Mutating a nanobody against a Dabb family protein

The target is a Dabb family protein from unclassified Oceanispirochaeta, possibly a single domain of it: MVRHIVLFSFNYPLDSNEVQELNSNFDKLPSLIPEVVKYAAGSNMSPENLEKGYQMCYVLDFKDAKDRDTYLVHPHHKAFVESAKPVLKDVLVFDFVPGEV

The starting nanobody, numbered sequentially like the target: QVQLVESGGGLVQAGGSLRLSCAASGSDFSILYAGWYRQAPGKQRELVAVIDNNGVADYADSVEGRSTISSDNAKNTVYLQLSSLKPEDTAVYYCNAVVRFYRRPGAREGYWGQGTQVTVSS

A model of the two together, with the target as the first chain:
Amino acid sequence: MVRHIVLFSFNYPLDSNEVQELNSNFDKLPSLIPEVVKYAAGSNMSPENLEKGYQMCYVLDFKDAKDRDTYLVHPHHKAFVESAKPVLKDVLVFDFVPGEV
Amino acid sequence: QVQLVESGGGLVQAGGSLRLSCAASGSDFSILYAGWYRQAPGKQRELVAVIDNNGVADYADSVEGRSTISSDNAKNTVYLQLSSLKPEDTAVYYCNAVVRFYRRPGAREGYWGQGTQVTVSS
Repeated sequence: MVRHIVLFSFNYPLDSNEVQELNSNFDKLPSLIPEVVKYAAGSNMSPENLEKGYQMCYVLDFKDAKDRDTYLVHPHHKAFVESAKPVLKDVLVFDFVPGEV
Repeated sequence: QVQLVESGGGLVQAGGSLRLSCAASGSDFSILYAGWYRQAPGKQRELVAVIDNNGVADYADSVEGRSTISSDNAKNTVYLQLSSLKPEDTAVYYCNAVVRFYRRPGAREGYWGQGTQVTVSS
């Protein structure tokens, strides 16, 4: 299994229409791209003030690296990326192999 | 904890109809976006239909005009009505949904159901 972690920092407030639309589009990807096995996302609730400007975290699990690569080049993912570009200030991506589930 | 359970599959003659249901069990959530997929033996899983929380639907070409996706938000249930069924529609049908939690408004999670078999005899 490959765990794909995405952190977003936005050019707009978290409650803005721009960010709400981005999240609505992101939430469609697990239903549109069957390679996505698990999906969870949320806003920061850490009290440590160490989030470095990142406001949303998205976690996607894939069966393997091939399925993760299929997701990254998928037409729905590409369309999401194009729509997200003007809203995004910064992106952090971190992928790893979790233990057996 | 949310679980998706499909039902309504079975054996049907060509030209017949079935209504599939996907019930999302649990509390403290609503469905944001949902879809139906199918997988025939020896084939890849393919999209059938999707629906958003405003009721806007989109369909794969292979089932357009022969299927209707709908939702009952009060029951957290998504339906797929299949009509004019063909032997080529034989597959395991899976639902997928992304949910939002009422008490955790920033939180969303995506789930897959276990599948329901549809068999169309000629």

All structures and binding effects described here are computed predictions, not measurements.

1. Q: What does R108L do in CDR3 of the starting nanobody, our first template?
A: It causes a large predicted loss. R108 forms a salt bridge with target D27, lies against Y39 and A41, and pairs its backbone with that of A41. With leucine, the model cannot place the binder reliably, which suggests that the long, positively charged side chain helps anchor it.

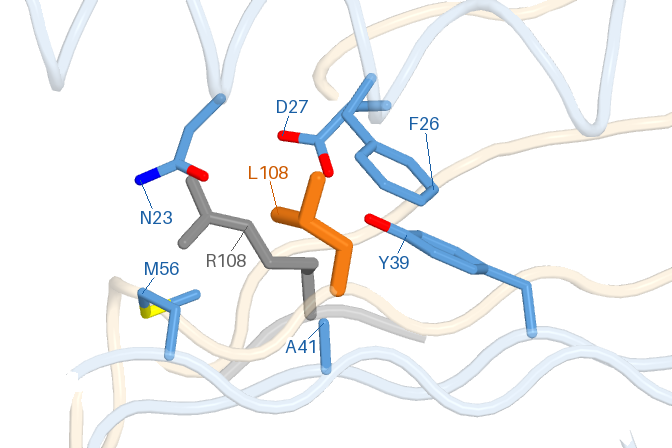
R108L is overlaid on the template's pose near target D27, Y39 and A41, with the old side chain gray, the new one orange and target residues blue. Throughout, dashed lines are the polar contacts of just the one model drawn; the description keeps to bonds found in a majority of the models.

2. Q: How does Y33N/A107V, in CDR1 and CDR3, compare?
A: This variant is predicted to bind more weakly. Y33 covers the target helix at K28, S31 and L32. Asparagine keeps only K28 of these and hydrogen-bonds to the target's D27 backbone, while binder D52 gains a salt bridge with K28. Residue 107 only grazes target A41 and G42 either way, so the missing ring is the likelier cause, though the mutations are not separated.

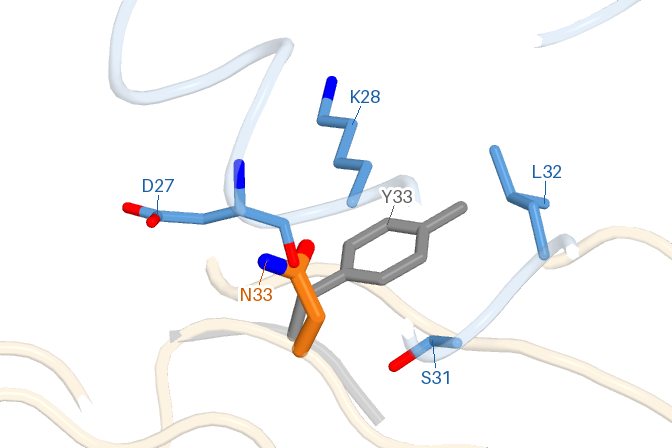
Y33N is shown with target D27, K28, S31 and L32.

3. Q: What follows from A97G in CDR3?
A: Predicted binding is essentially unchanged. Neither alanine nor glycine makes lasting contact with the target, so removing the methyl group takes nothing obvious from the interface. The template keeps A97.

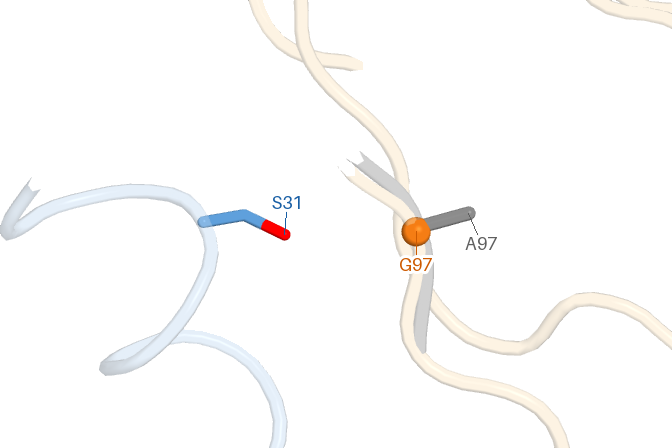
A97G is shown with target S31.

4. Q: What is the effect of N96H in CDR3?
A: The modelled interface improves, and this variant becomes the template. Histidine keeps asparagine's hydrogen bond to target S31, gives up the one to its backbone, and also rests against P30. Covering the proline with a ring may outweigh that sacrifice, along with binder W112's lost contacts to target P34 and V36.

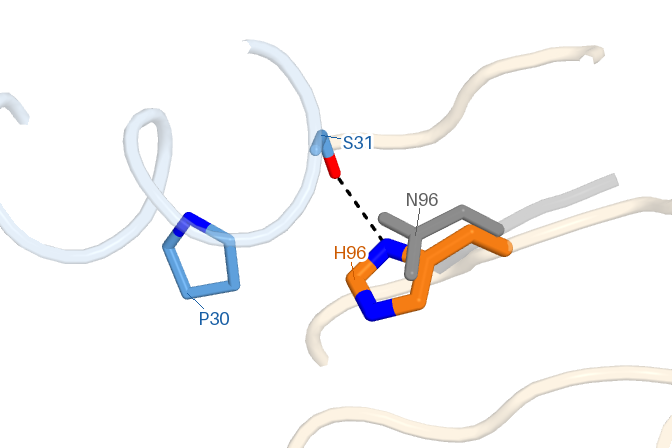
N96H is shown with target P30 and S31.

5. Q: How does Y33T fare in CDR1?
A: It is predicted to bind much more weakly. Tyrosine lies on target K28 and S31, whereas threonine touches D27 and K28. Binder L47 now meets target L32, and binder D52 forms a salt bridge with K28, but these additions apparently cannot replace a broad ring lying on the helix.

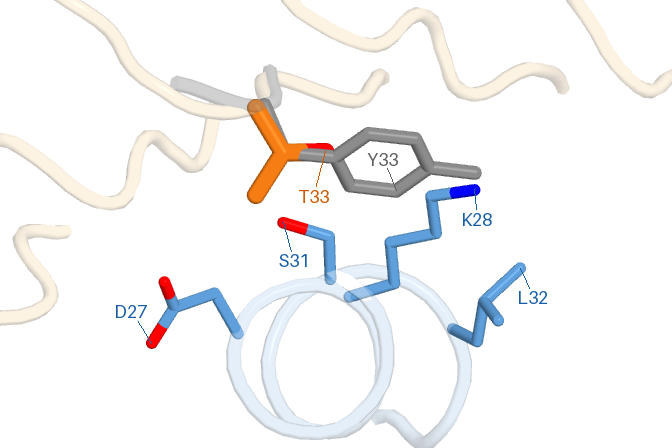
Y33T is shown with target D27, K28, S31 and L32.

6. Q: What happens with V98L in CDR3?
A: A large loss is predicted. V98 nestles among target D27, P30 and Y39, where a helix meets a strand. Leucine is also hydrophobic, but it is longer and branches farther from the backbone, and it yields no dependable binding arrangement. It may be too big for the space.

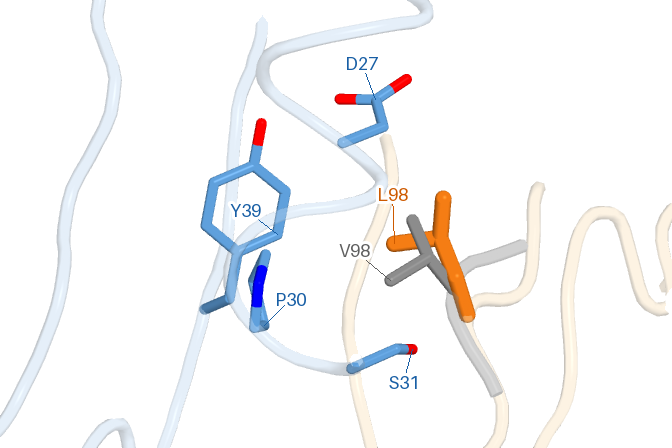
V98L is shown with target D27, P30, S31 and Y39.

7. Q: And V98A, with a smaller side chain?
A: The modelled interface deteriorates sharply, and the binder's placement is again uncertain. Alanine lacks the methyl branches with which valine can reach target D27, P30 and Y39. Taken with V98L, this suggests that the site selects for size and shape as well as hydrophobicity.

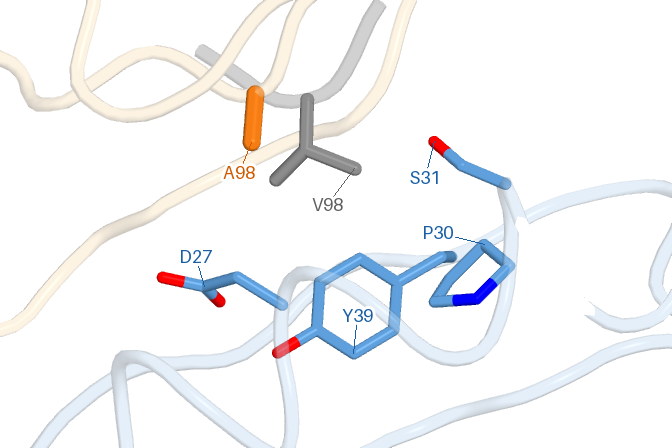
V98A is shown with target D27, P30, S31 and Y39.

8. Q: What does E109W do in CDR3?
A: It brings a large predicted loss. Glutamate and tryptophan both lie against target A40, so the contacts do not explain the result. The added bulk finds no new partner on the target.

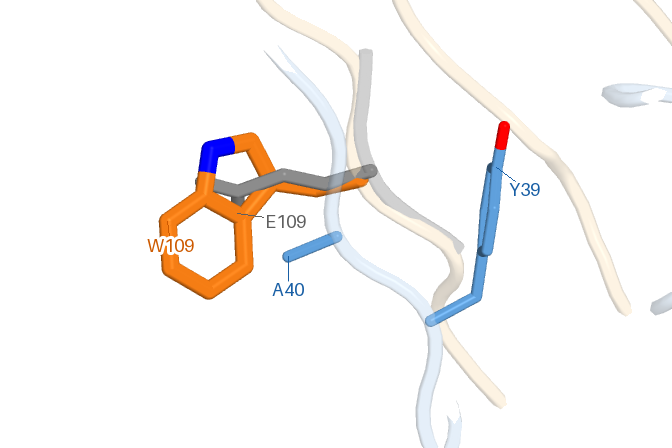
E109W is shown with target Y39 and A40.

9. Q: How does Y33Q compare in CDR1?
A: This variant is predicted to bind far more weakly. Glutamine touches target K28 but not S31, and binder H96 also stops resting against S31. The salt bridge from binder D52 to target K28 reappears, again without making up the difference. A flexible amide seems a poor substitute for the flat ring.

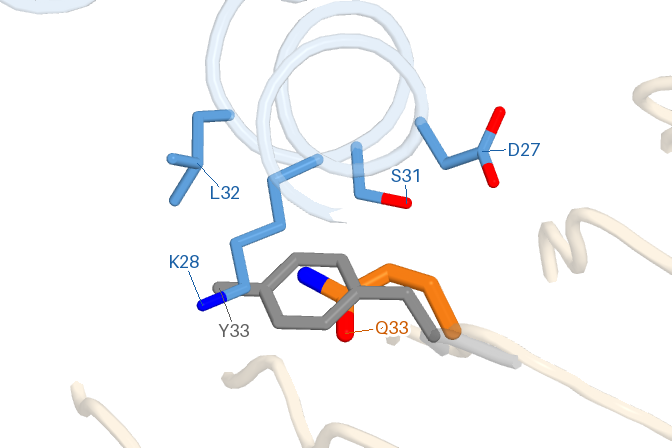
Y33Q is shown with target D27, K28, S31 and L32.

10. Q: What comes of G106Y in CDR3?
A: There is a predicted gain, and the template now carries N96H/G106Y. Glycine only brushes target A41, G42, S43 and M56. Tyrosine settles against L14 and S43, plausibly burying hydrophobic surface that glycine cannot reach. Elsewhere, binder R45 gains contact with target P34, while the backbone of binder P105 loses a hydrogen bond to S43.

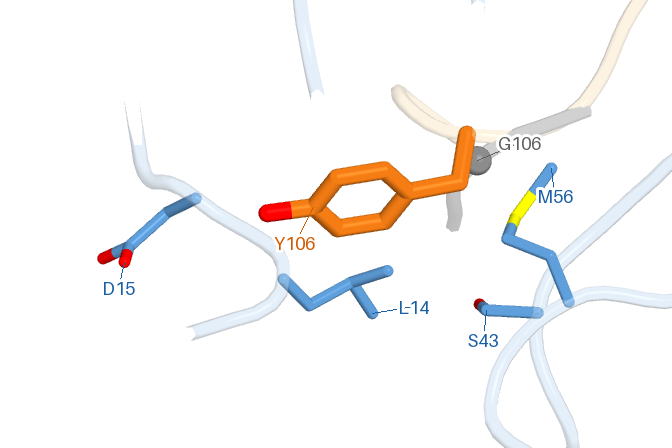
G106Y is shown with target L14, D15, S43 and M56.

11. Q: What is the effect of V50F in CDR2?
A: Predicted binding stays about level. Valine touches target L32, and phenylalanine extends to K28 and S31 too. Binder Y33 meanwhile leaves S31, meeting target D27 and hydrogen-bonding to S24. The new ring seems to take over ground that Y33 already covered, which could explain the even trade. V50 stays.

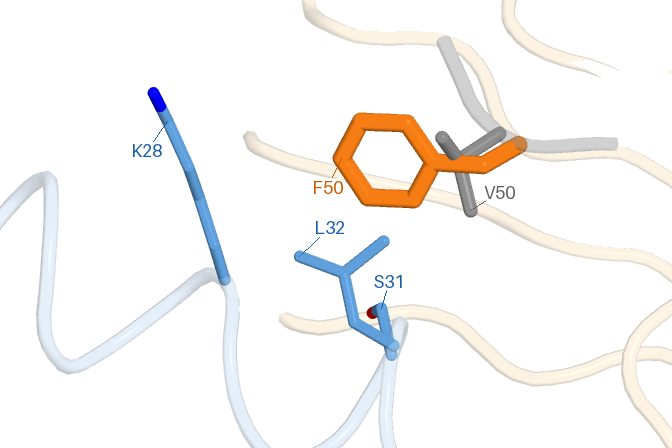
V50F is shown with target K28, S31 and L32.

12. Q: How does Y106F fare in CDR3?
A: The modelled interface is about as good as before. Phenylalanine keeps tyrosine's contacts with target L14 and S43 and also touches D15. The hydroxyl therefore appears dispensable, with the ring doing the work. The template retains Y106.

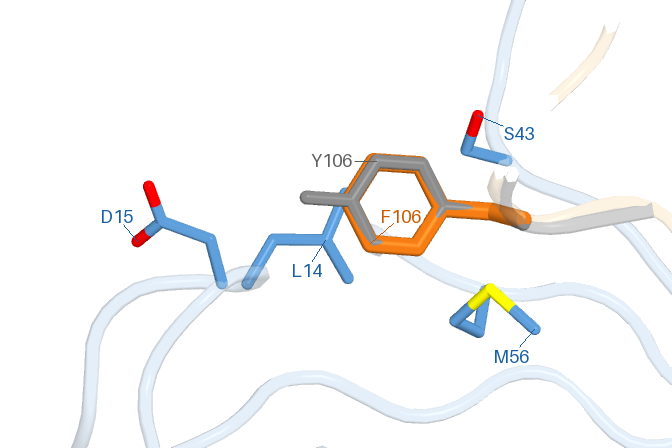
Y106F is shown with target L14, D15, S43 and M56.

13. Q: What happens with H96D/G110F, both in CDR3?
A: The variant is predicted to bind more tightly and becomes the template. Aspartate keeps the hydrogen bond to target S31 but leaves P30. F110 preserves glycine's backbone pairing with target Y39 and adds a ring against P30 and Y39. Binder R45 loses target P34, and binder W112 loses a hydrogen bond to the target's V37 backbone. The job of covering P30 seems to pass from residue 96 to 110, but neither mutation can be credited alone.

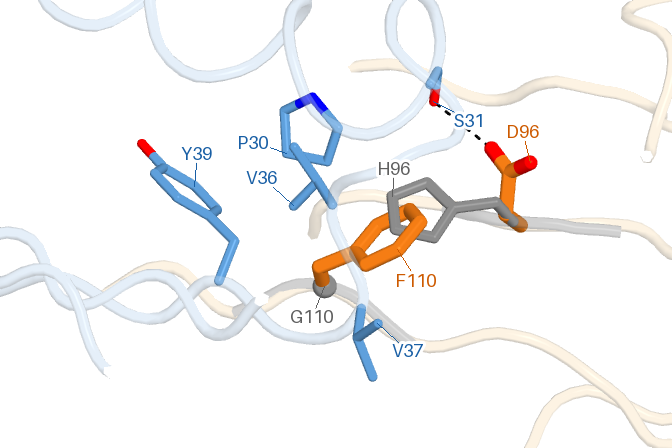
H96D/G110F is shown with target P30, S31 and Y39.

14. Q: What does V98D/R108K do in CDR3?
A: The predicted loss is large, and no reliable complex emerges. In the template, V98 sits against target D27, P30 and Y39, while R108 contacts N23, D27, Y39 and A41. Aspartate would put a negative charge near D27, and lysine keeps arginine's charge but lacks its reach and flat guanidinium group. Either or both could be responsible.

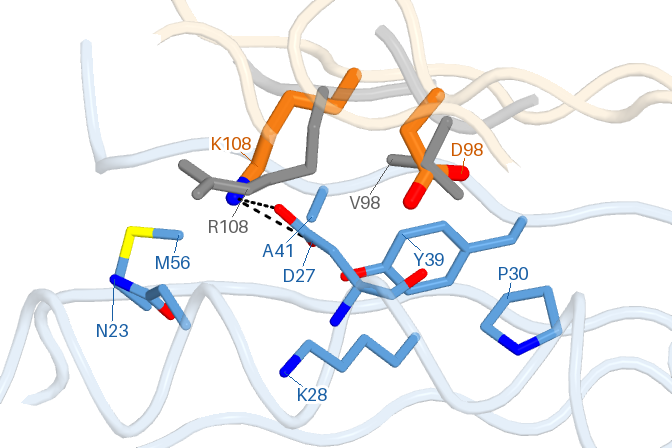
V98D/R108K is shown with target N23, D27, P30, Y39 and A41.

15. Q: How does Y106I/R108N compare in CDR3?
A: The modelled interface deteriorates greatly. I106 keeps target L14, reaches M56 and hydrogen-bonds to S43 through its backbone, while binder P105 gains target S43 and M45. N108 still pairs with the target's A41 backbone, but trades the D27 salt bridge for a hydrogen bond and no longer lies along N23 and Y39. Binder V98 also loses target P30. Losing arginine is a plausible cause, although isoleucine's share is unknown.

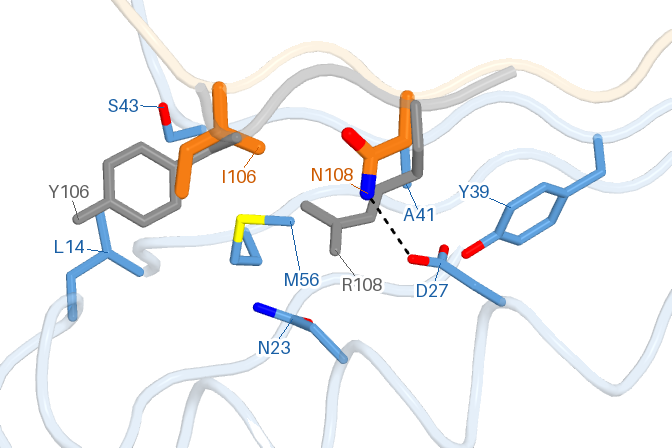
Y106I/R108N is shown with target L14, D27, A41, S43 and M56.

16. Q: What follows from Y33R in CDR1?
A: Much weaker binding is predicted. Arginine keeps target K28, bringing like charges close, and gives up S31. Binder V50, D96 and V98 lose their packing against target L32, S31 and P30 respectively, though binder R45 regains P34. Every replacement at 33 lacks an aromatic ring, so that is a likelier common cause than charge.

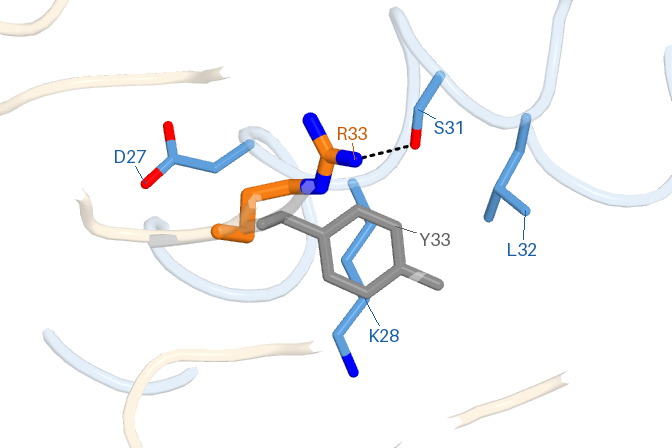
Y33R is shown with target D27, K28, S31 and L32.

17. Q: What does Y106F do now that the template carries D96 and F110?
A: Once more, there is no appreciable predicted change. Phenylalanine holds target L14 and S43 and adds D15, just as before. The two rings appear interchangeable in both backgrounds, and Y106 stays.

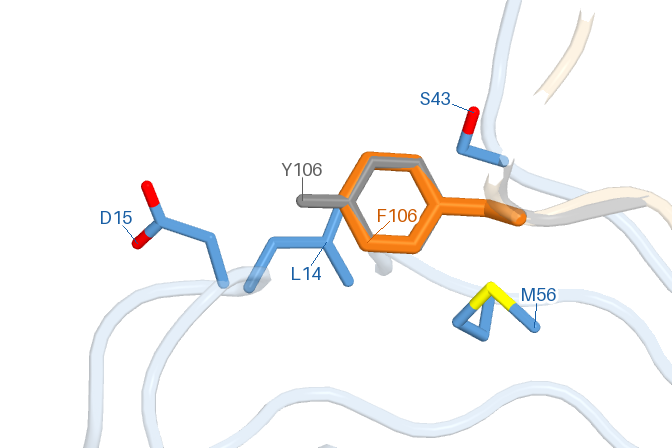
Y106F is shown in this template with target L14, D15, S43 and M56.

18. Q: What is the effect of R108F in CDR3?
A: It gives a large predicted loss, with the binder's position left unresolved. Phenylalanine offers a flat surface, but cannot form arginine's salt bridge with target D27. As with leucine, hydrophobic bulk seems unable to replace a side chain that combines charge with contact along target N23, Y39 and A41.

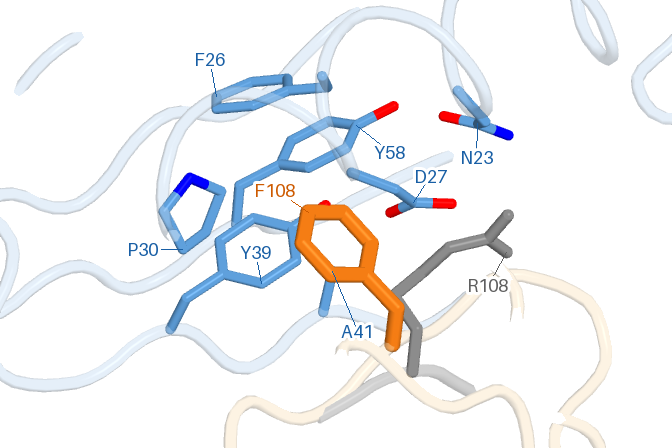
R108F is overlaid on the template's pose near target N23, D27, Y39 and A41.

The best design overall is variant 13, which carries N96D/G106Y/G110F relative to the start. It is predicted to bind much more tightly than the starting nanobody, and its interface is modelled with confidence.

Its sequence is: QVQLVESGGGLVQAGGSLRLSCAASGSDFSILYAGWYRQAPGKQRELVAVIDNNGVADYADSVEGRSTISSDNAKNTVYLQLSSLKPEDTAVYYCDAVVRFYRRPYAREFYWGQGTQVTVSS

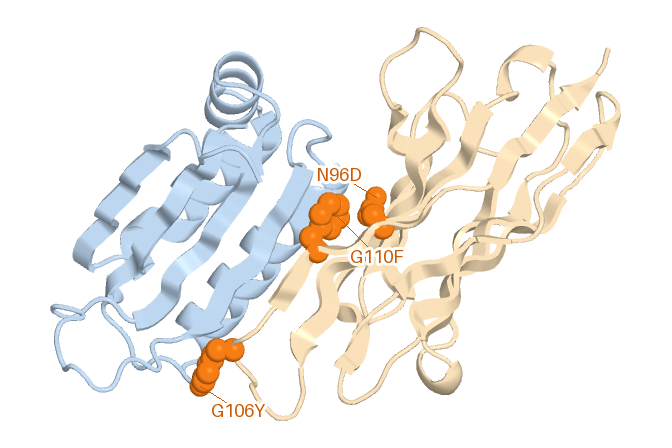
The final complex shows the target in pale blue and the binder in pale orange, with the N96D/G106Y/G110F side chains as orange spheres.

What does this target want from a binder? The predictions favor covering its helix from D27 to L32 while CDR3 pairs backbone to backbone with its strand at Y39 and A41. On the binder, they favor arginine at 108 to meet target D27, valine at 98 to fit against P30 and Y39, and tyrosine at 33 to lie over K28 and S31. Binder Y37 and V50 complete the helix contact, though Y37 is never varied and 50 also accepts phenylalanine.

The predicted gains come with an aromatic ring at binder position 106, against target L14, and with added cover for target P30 while binder residue 96 keeps a hydrogen bond to S31. H96 supplies both the cover and the bond, and the D96/F110 pair scores better still in the predictions.

The predictions argue against hydrophobic replacements for binder R108, larger or smaller residues at 98, polar nonaromatic residues at 33, and tryptophan at 109. They also suggest that a new salt bridge or hydrogen bond is no reason to give up a side chain that already fits well.